# Substitutions in a minibinder against UPF0250 protein NOR51B_2089

The surface covered by the binder consisted mainly of β-strands, bordered by loops and part of a helix. It belonged to UPF0250 protein NOR51B_2089 from Gammaproteobacteria, and the 69-residue minibinder met it with an N-terminal loop and its first and third helices.

Target sequence: MSPQDPPKIEFPCPYPIKVVGRAGEALEVAIIEIFTRHADDFDQSLMQVRASRAGTFVSITIVIEATGSDQLSALHEDLMATGLVSMVI

Starting binder sequence: GEEEAFAFPKRRLKRLQSLESMELTRKQRRKLRRLIRAFERMRSSGSSDALAAFYEALDDFALYIFENQ

All structures and changes in binding were computed, not measured. Each design was made from, and compared with, the baseline: the best binder up to that point.

## 1. Leu63 to Glu

Changing binder Leu63 to Glu had a strongly negative predicted effect. From the third helix, the leucine had rested against target Arg50, Ser52, Phe57, Val58 and Ser59. The variant could not be placed reliably on the target, perhaps because burying a carboxylate there was too costly.

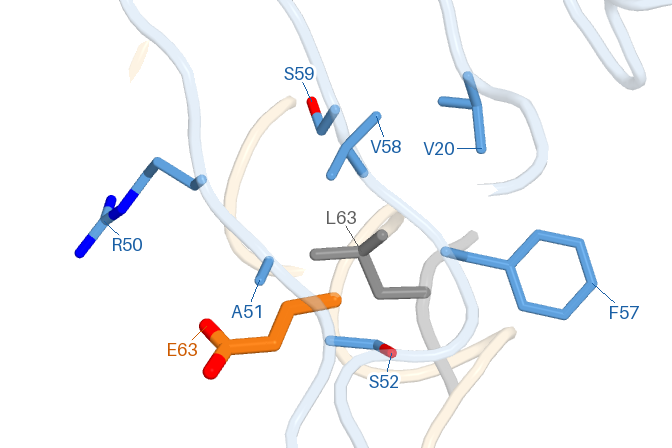
Leu63 to Glu, with the old side chain gray, the new one orange and target residues, including Arg50, Phe57 and Ser59, blue. Dashes in these pictures mark polar contacts in a single prediction; the text goes by what most predictions agree on, which may be fewer bonds.

## 2. Glu4 to Asn and Leu63 to Lys

For Glu4 to Asn with Leu63 to Lys, the predicted effect was strongly negative. Binder Glu4, in the N-terminal loop, had touched target Ser69. No dependable binding arrangement emerged. Lysine beside target Arg50 was a plausible cause, although this design did not separate the substitutions.

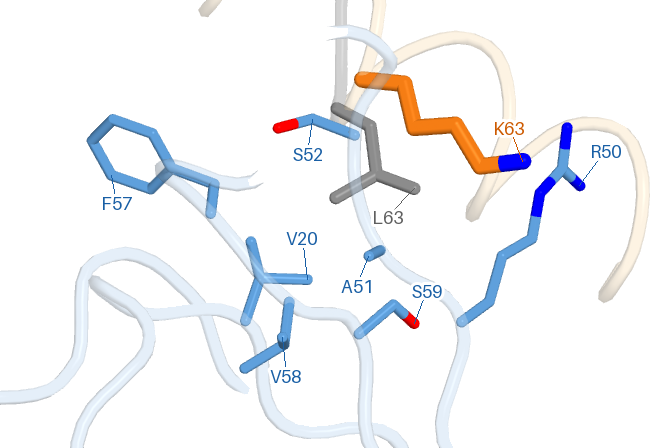
Leu63 to Lys, overlaid on the baseline pose, near target Arg50, Ser52 and Phe57.

## 3. Ala62 to Lys

The predicted effect of Ala62 to Lys was also strongly negative. This third-helix alanine had sat against target Val20 and Met87. With lysine, the binder's position became uncertain, suggesting that this hydrophobic patch could not accommodate a long, charged side chain.

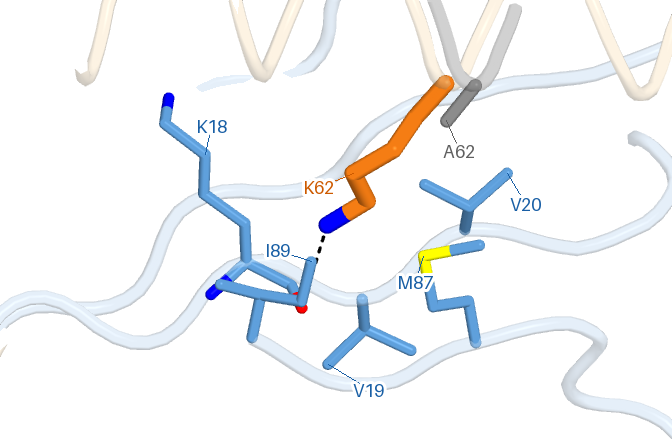
Ala62 to Lys beside target Lys18, Val20 and Met87.

## 4. Arg11 to Glu and Leu58 to Ile

Together, Arg11 to Glu and Leu58 to Ile had a neutral predicted effect, so neither was kept. Position 11, in the first helix, lost its hydrogen bond to target Ser73, and position 58, in the third, lost contact with target Met87. Possibly in compensation, binder Leu19 reached that methionine and binder Glu56 formed a salt bridge with target Arg50.

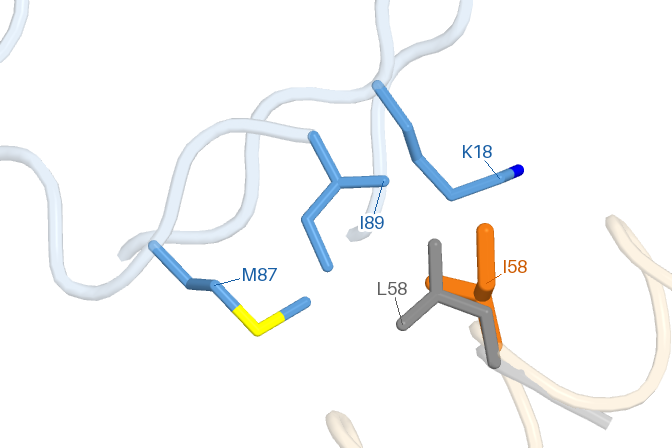
Leu58 to Ile among target Lys18, Met87 and Ile89.

## 5. Leu63 to His

Leu63 to His gave a negative predicted effect. No trustworthy model of the complex resulted. The flat, polar imidazole was probably a poor replacement for leucine's aliphatic surface against target Phe57 and Val58.

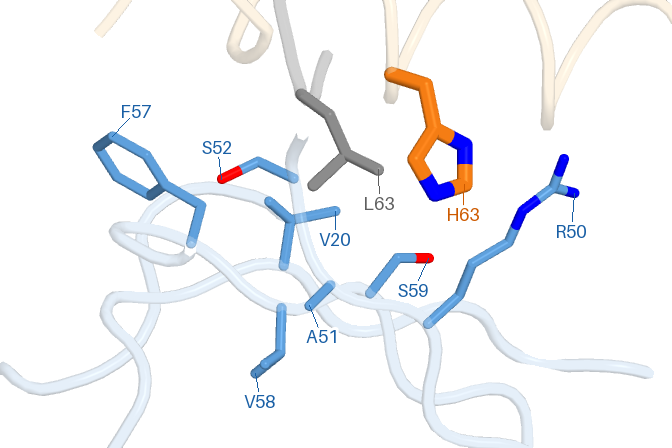
Leu63 to His facing target Arg50, Phe57 and Val58.

## 6. Glu67 to Asp

Shortening Glu67 to Asp was predicted to have a negative effect. Near the end of the third helix, the glutamate had hydrogen-bonded to target Ser52 and Thr56 and to the backbone of target Arg53 and Ala54. The variant's placement was unresolved. Aspartate kept the charge but, one methylene shorter, may not have reached this loop.

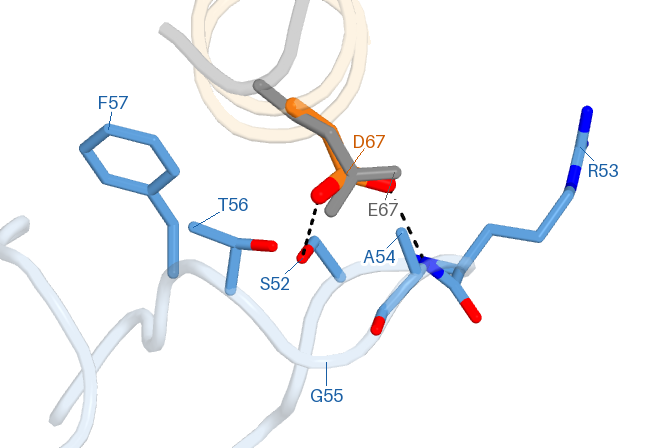
Glu67 to Asp beside target Ser52, Arg53, Ala54 and Thr56.

## 7. Glu4 to Arg and Leu63 to Gln

A strongly negative predicted effect followed Glu4 to Arg with Leu63 to Gln. The complex was too uncertain to assign new contacts. Arginine's part was unknown, but every polar or charged replacement of binder Leu63 had now accompanied a setback, pointing to a need for nonpolar packing there.

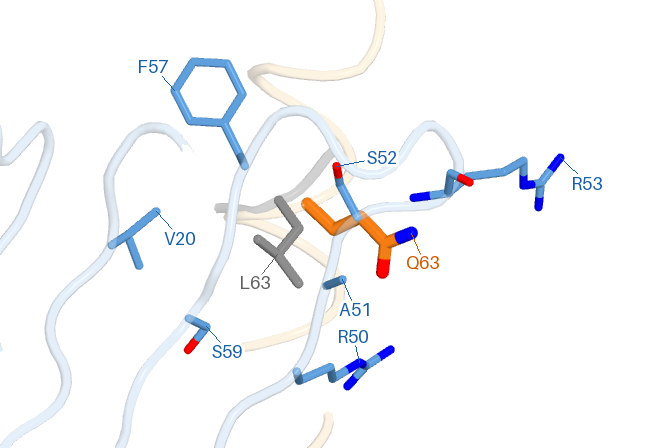
Leu63 to Gln, overlaid on the baseline pose, near target Arg50, Phe57 and Ser59.

## 8. Leu58 to Ile

On its own, Leu58 to Ile was neutral in predicted effect. Isoleucine still touched target Lys18 and Ile89 but no longer Met87, while binder Glu56 again paired with target Arg50. Either branched hydrocarbon seemed acceptable, and the baseline retained leucine.

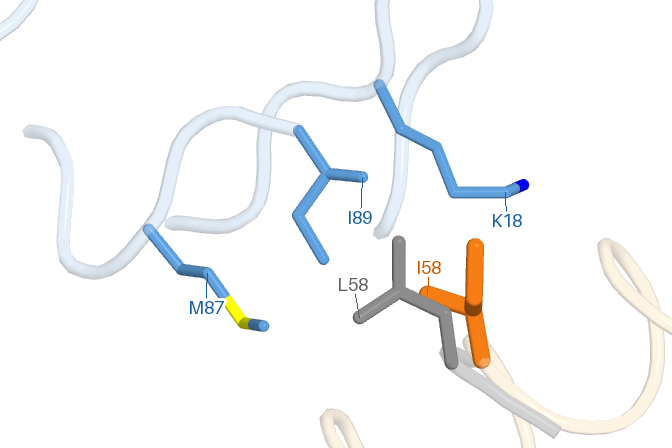
Leu58 to Ile with target Lys18, Met87 and Ile89.

## 9. Glu4 to Asn

Glu4 to Asn alone had no appreciable predicted effect. Glutamate had touched target Ser69 while lying near the like charge of target Asp70, whereas asparagine made no lasting contact. Lost packing and relieved repulsion may have cancelled. The result also implicated binder Lys63 in the outcome of design 2.

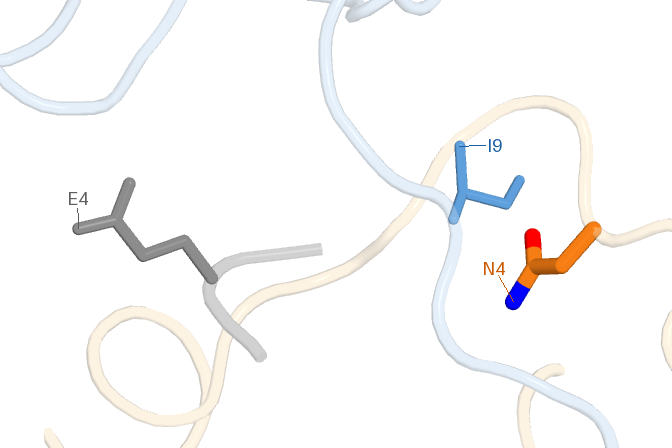
Glu4 to Asn near target Ile9, with the old binder overlaid on the new pose.

## 10. Glu4 to Gln

The predicted effect of Glu4 to Gln was likewise neutral. The longer amide found no stable partner on the target either, suggesting that this loop position contributed little. The baseline kept glutamate.

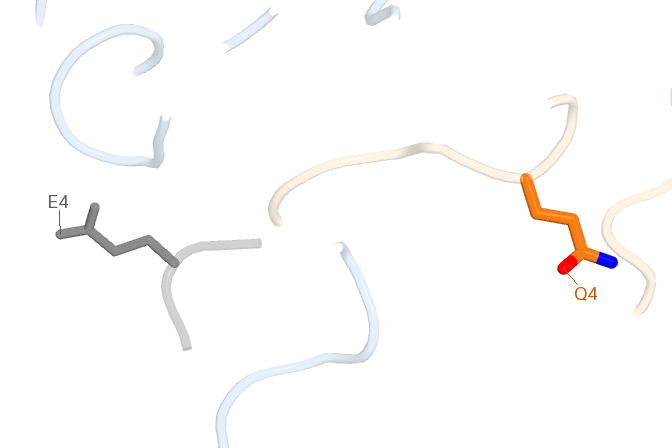
Glu4 to Gln, with the old binder overlaid on the new pose and no target residue near enough to draw.

## 11. Arg12 to Ile and Ser44 to Val

Combining Arg12 to Ile with Ser44 to Val produced a neutral predicted effect. In the first helix, isoleucine preserved contact with target Ile89 but not Tyr15, and binder Arg11 and Arg15 let go of target Ser73 and His76, respectively. Position 44, in the second helix, had no persistent target contact before or after. The lost contacts were apparently dispensable, and the starting binder remained the baseline.

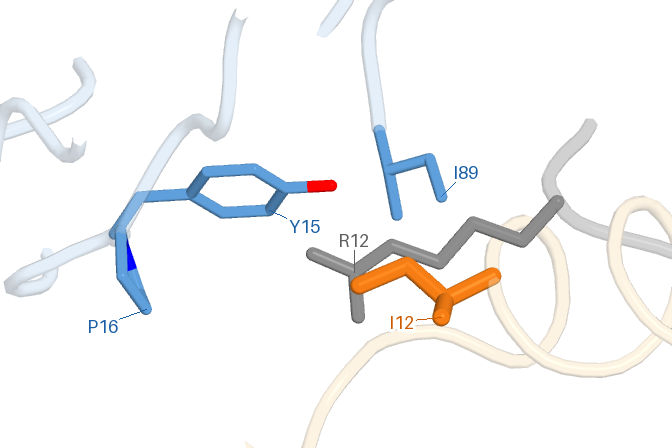
Arg12 to Ile beside target Tyr15, Pro16 and Ile89.

## 12. Tyr55 to Met

Tyr55 to Met had a positive predicted effect and entered the baseline. Both side chains lay against target Pro16 and Lys18 from the third helix, so the contacts did not explain the gain. Flexible methionine may have fitted this surface more easily than a rigid ring.

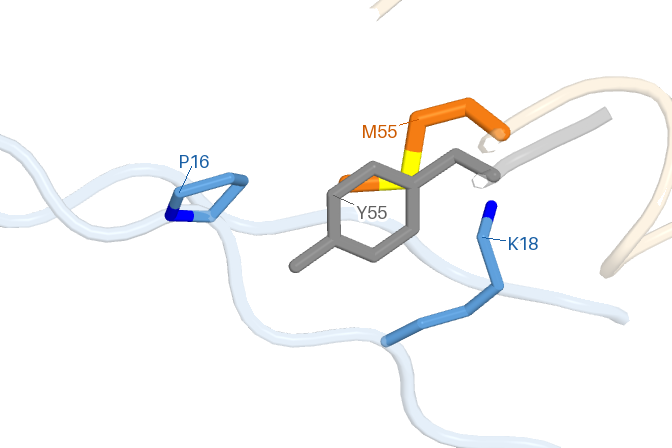
Tyr55 to Met against target Pro16 and Lys18.

## 13. Arg15 to Thr

With Arg15 to Thr, the predicted effect was positive, and threonine was carried forward. This first-helix position exchanged target His76 for target Met87 and Ile89. Binder Leu19 also reached that methionine, and binder Asp60 formed a salt bridge with target Arg50. The smaller residue may have let the helix settle onto the hydrophobic strand, although binder Leu58 lost target Lys18 and binder Ala62 loosened from target Val20 and Met87.

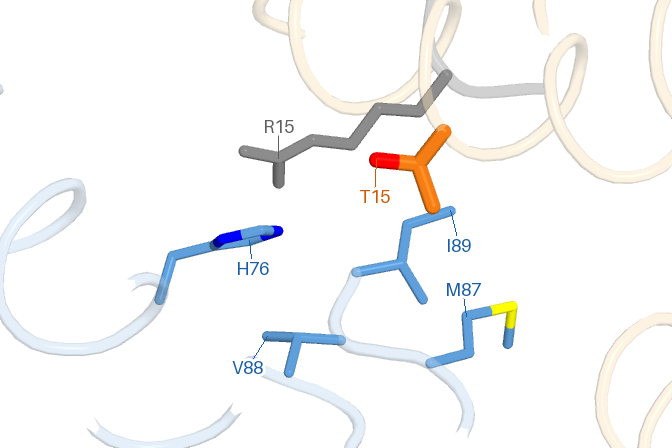
Arg15 to Thr near target His76, Met87 and Ile89.

## 14. Leu19 to Met

Changing Leu19 to Met had a negative predicted effect. This first-helix position still touched target Met87, but binder Thr15 no longer did, and the salt bridge from binder Asp60 disappeared. Binder Leu58 regained target Lys18, evidently without making up the difference. Leucine's branched shape may have fitted better.

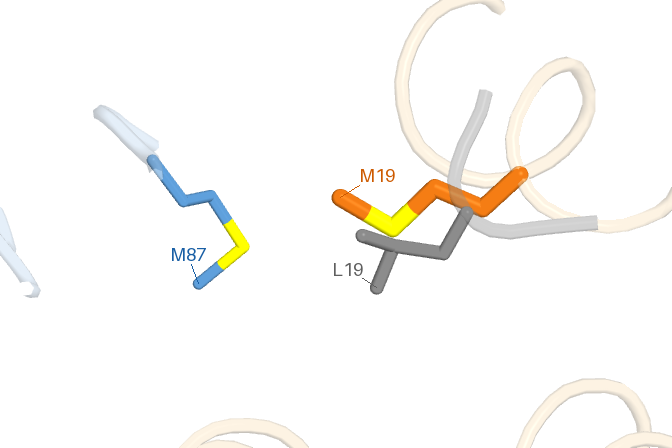
Leu19 to Met beside target Met87.

## 15. Arg12 to Lys and Ala62 to Leu

Arg12 to Lys and Ala62 to Leu together had a positive predicted effect, and both joined the baseline. Lysine preserved arginine's packing against target Tyr15 and Ile89 and its hydrogen bond to the backbone of target Pro16. Leucine pressed against target Val20 and Met87, which alanine had by then only grazed, while binder Leu58 traded target Met87 for Lys18. Fuller hydrophobic packing was a plausible explanation, but neither substitution was tested alone.

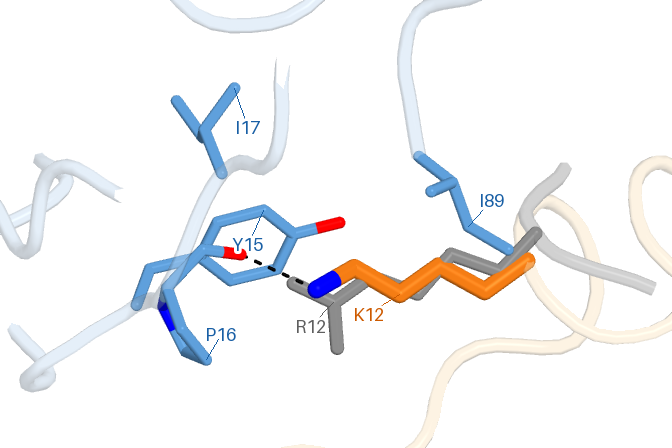
Arg12 to Lys with target Tyr15, Pro16 and Ile89.

## 16. Ala7 to Leu

Enlarging Ala7 to Leu had essentially no predicted effect, and alanine stayed. This loop position lost its contacts with target Ile9 and Tyr15, and binder Phe6 parted from target Pro16. The precise packing of the loop seemed to matter little.

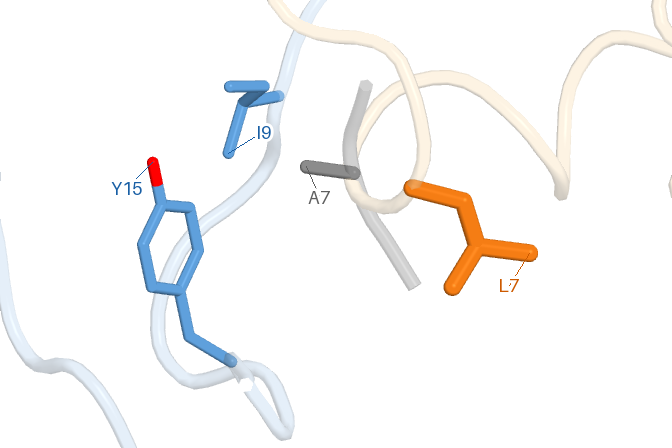
Ala7 to Leu near target Ile9 and Tyr15.

## 17. Leu19 to Met

Repeated on the newer baseline, Leu19 to Met had a strongly negative predicted effect. Contact with target Met87 persisted, but binder Glu67 lost its hydrogen bond to the backbone of target Gly55. That hardly explained so large a decline, though both comparisons favored leucine.

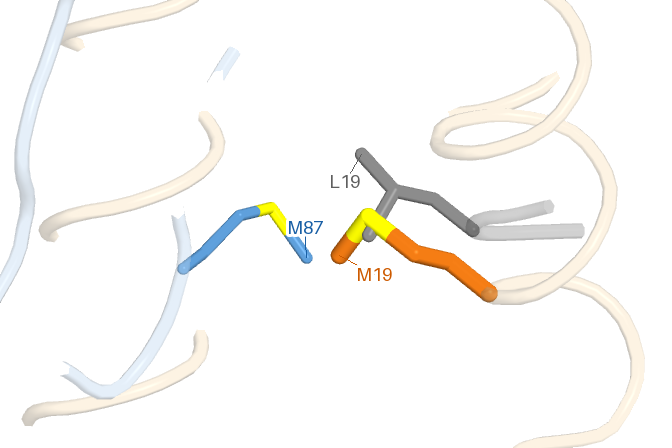
Leu19 to Met next to target Met87.

## 18. Asp59 to Glu

Lengthening Asp59 to Glu gave a negative predicted effect. This third-helix position kept its salt bridges to target Lys18 and Arg50 and its hydrogen bond to target Ser59, but the binder shifted. Its Met55 and Leu62 reached target Ile89, while its Phe6, Ala7 and Pro9 lost target Pro16, Ile9 and Tyr15, respectively. Holding the same partners with a longer side chain probably required a less favorable pose.

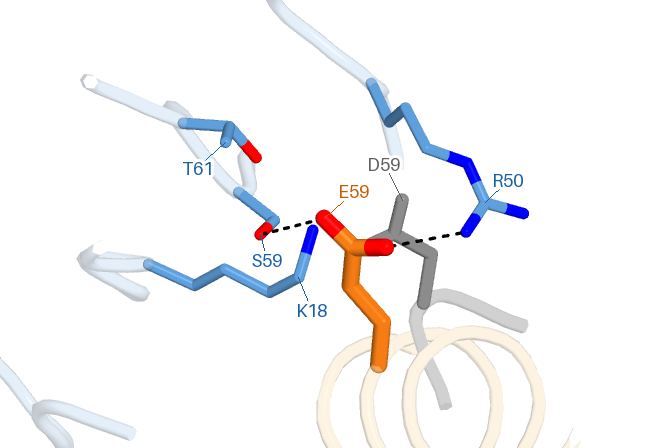
Asp59 to Glu among target Lys18, Arg50 and Ser59.

## 19. Arg43 to Ala

For Arg43 to Ala, the predicted effect was strongly negative. The second-helix arginine had only brushed target Pro6 and Pro7, and alanine made no sustained contact. Binder Phe8 gained target Ile89, but binder Lys12 and Glu67 lost hydrogen bonds to the backbone of target Pro16 and Gly55, respectively. Arginine's own contacts did not account for the decline, so it may have supported the binder's fold or orientation.

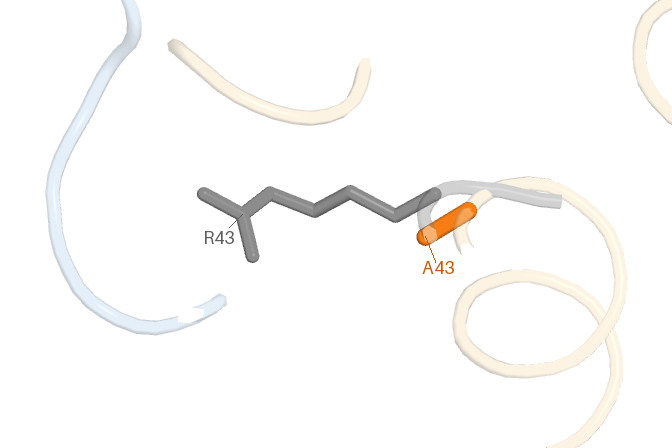
Arg43 to Ala, with the old binder overlaid on the new pose and no target residue near enough to draw.

## The best design and what the target favored

Design 15 was the best overall, with predicted binding far better than at the start. It carried Arg12 to Lys, Arg15 to Thr, Tyr55 to Met and Ala62 to Leu.

Final binder sequence: GEEEAFAFPKRKLKTLQSLESMELTRKQRRKLRRLIRAFERMRSSGSSDALAAFMEALDDFLLYIFENQ

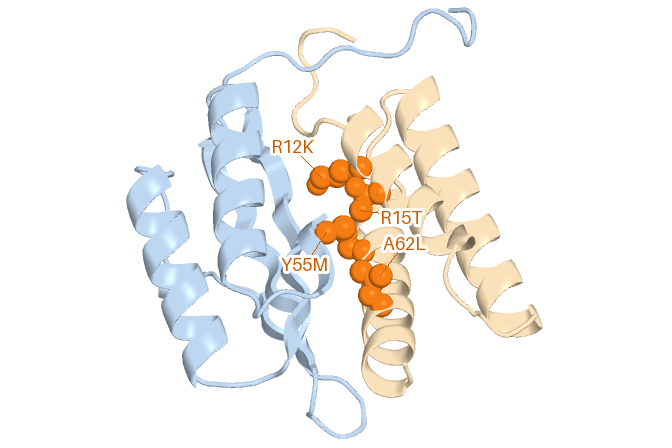
The final complex, with the target pale blue, the binder pale orange and side chains that differ from the start as orange spheres.

The predictions favored nonpolar side chains over the target's strands: binder Leu58, Leu62, Leu63 and Phe66 together covered target Val20, Phe57, Met87 and Ile89. Beside them, the binder did best with compact threonine at 15, leucine at 19 and methionine at 55. Its acidic anchors appeared to need particular lengths, with Asp59 pairing with target Lys18 and Arg50, and binder Glu67 reaching the target loop from Ser52 to Thr56.

Binder positions 4, 7, 11 and 12 appeared more tolerant. The predictions argued against polar or charged residues at 63, lysine at 62, methionine at 19, exchanging aspartate and glutamate at 59 or 67, and trimming Arg43 to alanine, however peripheral it looked.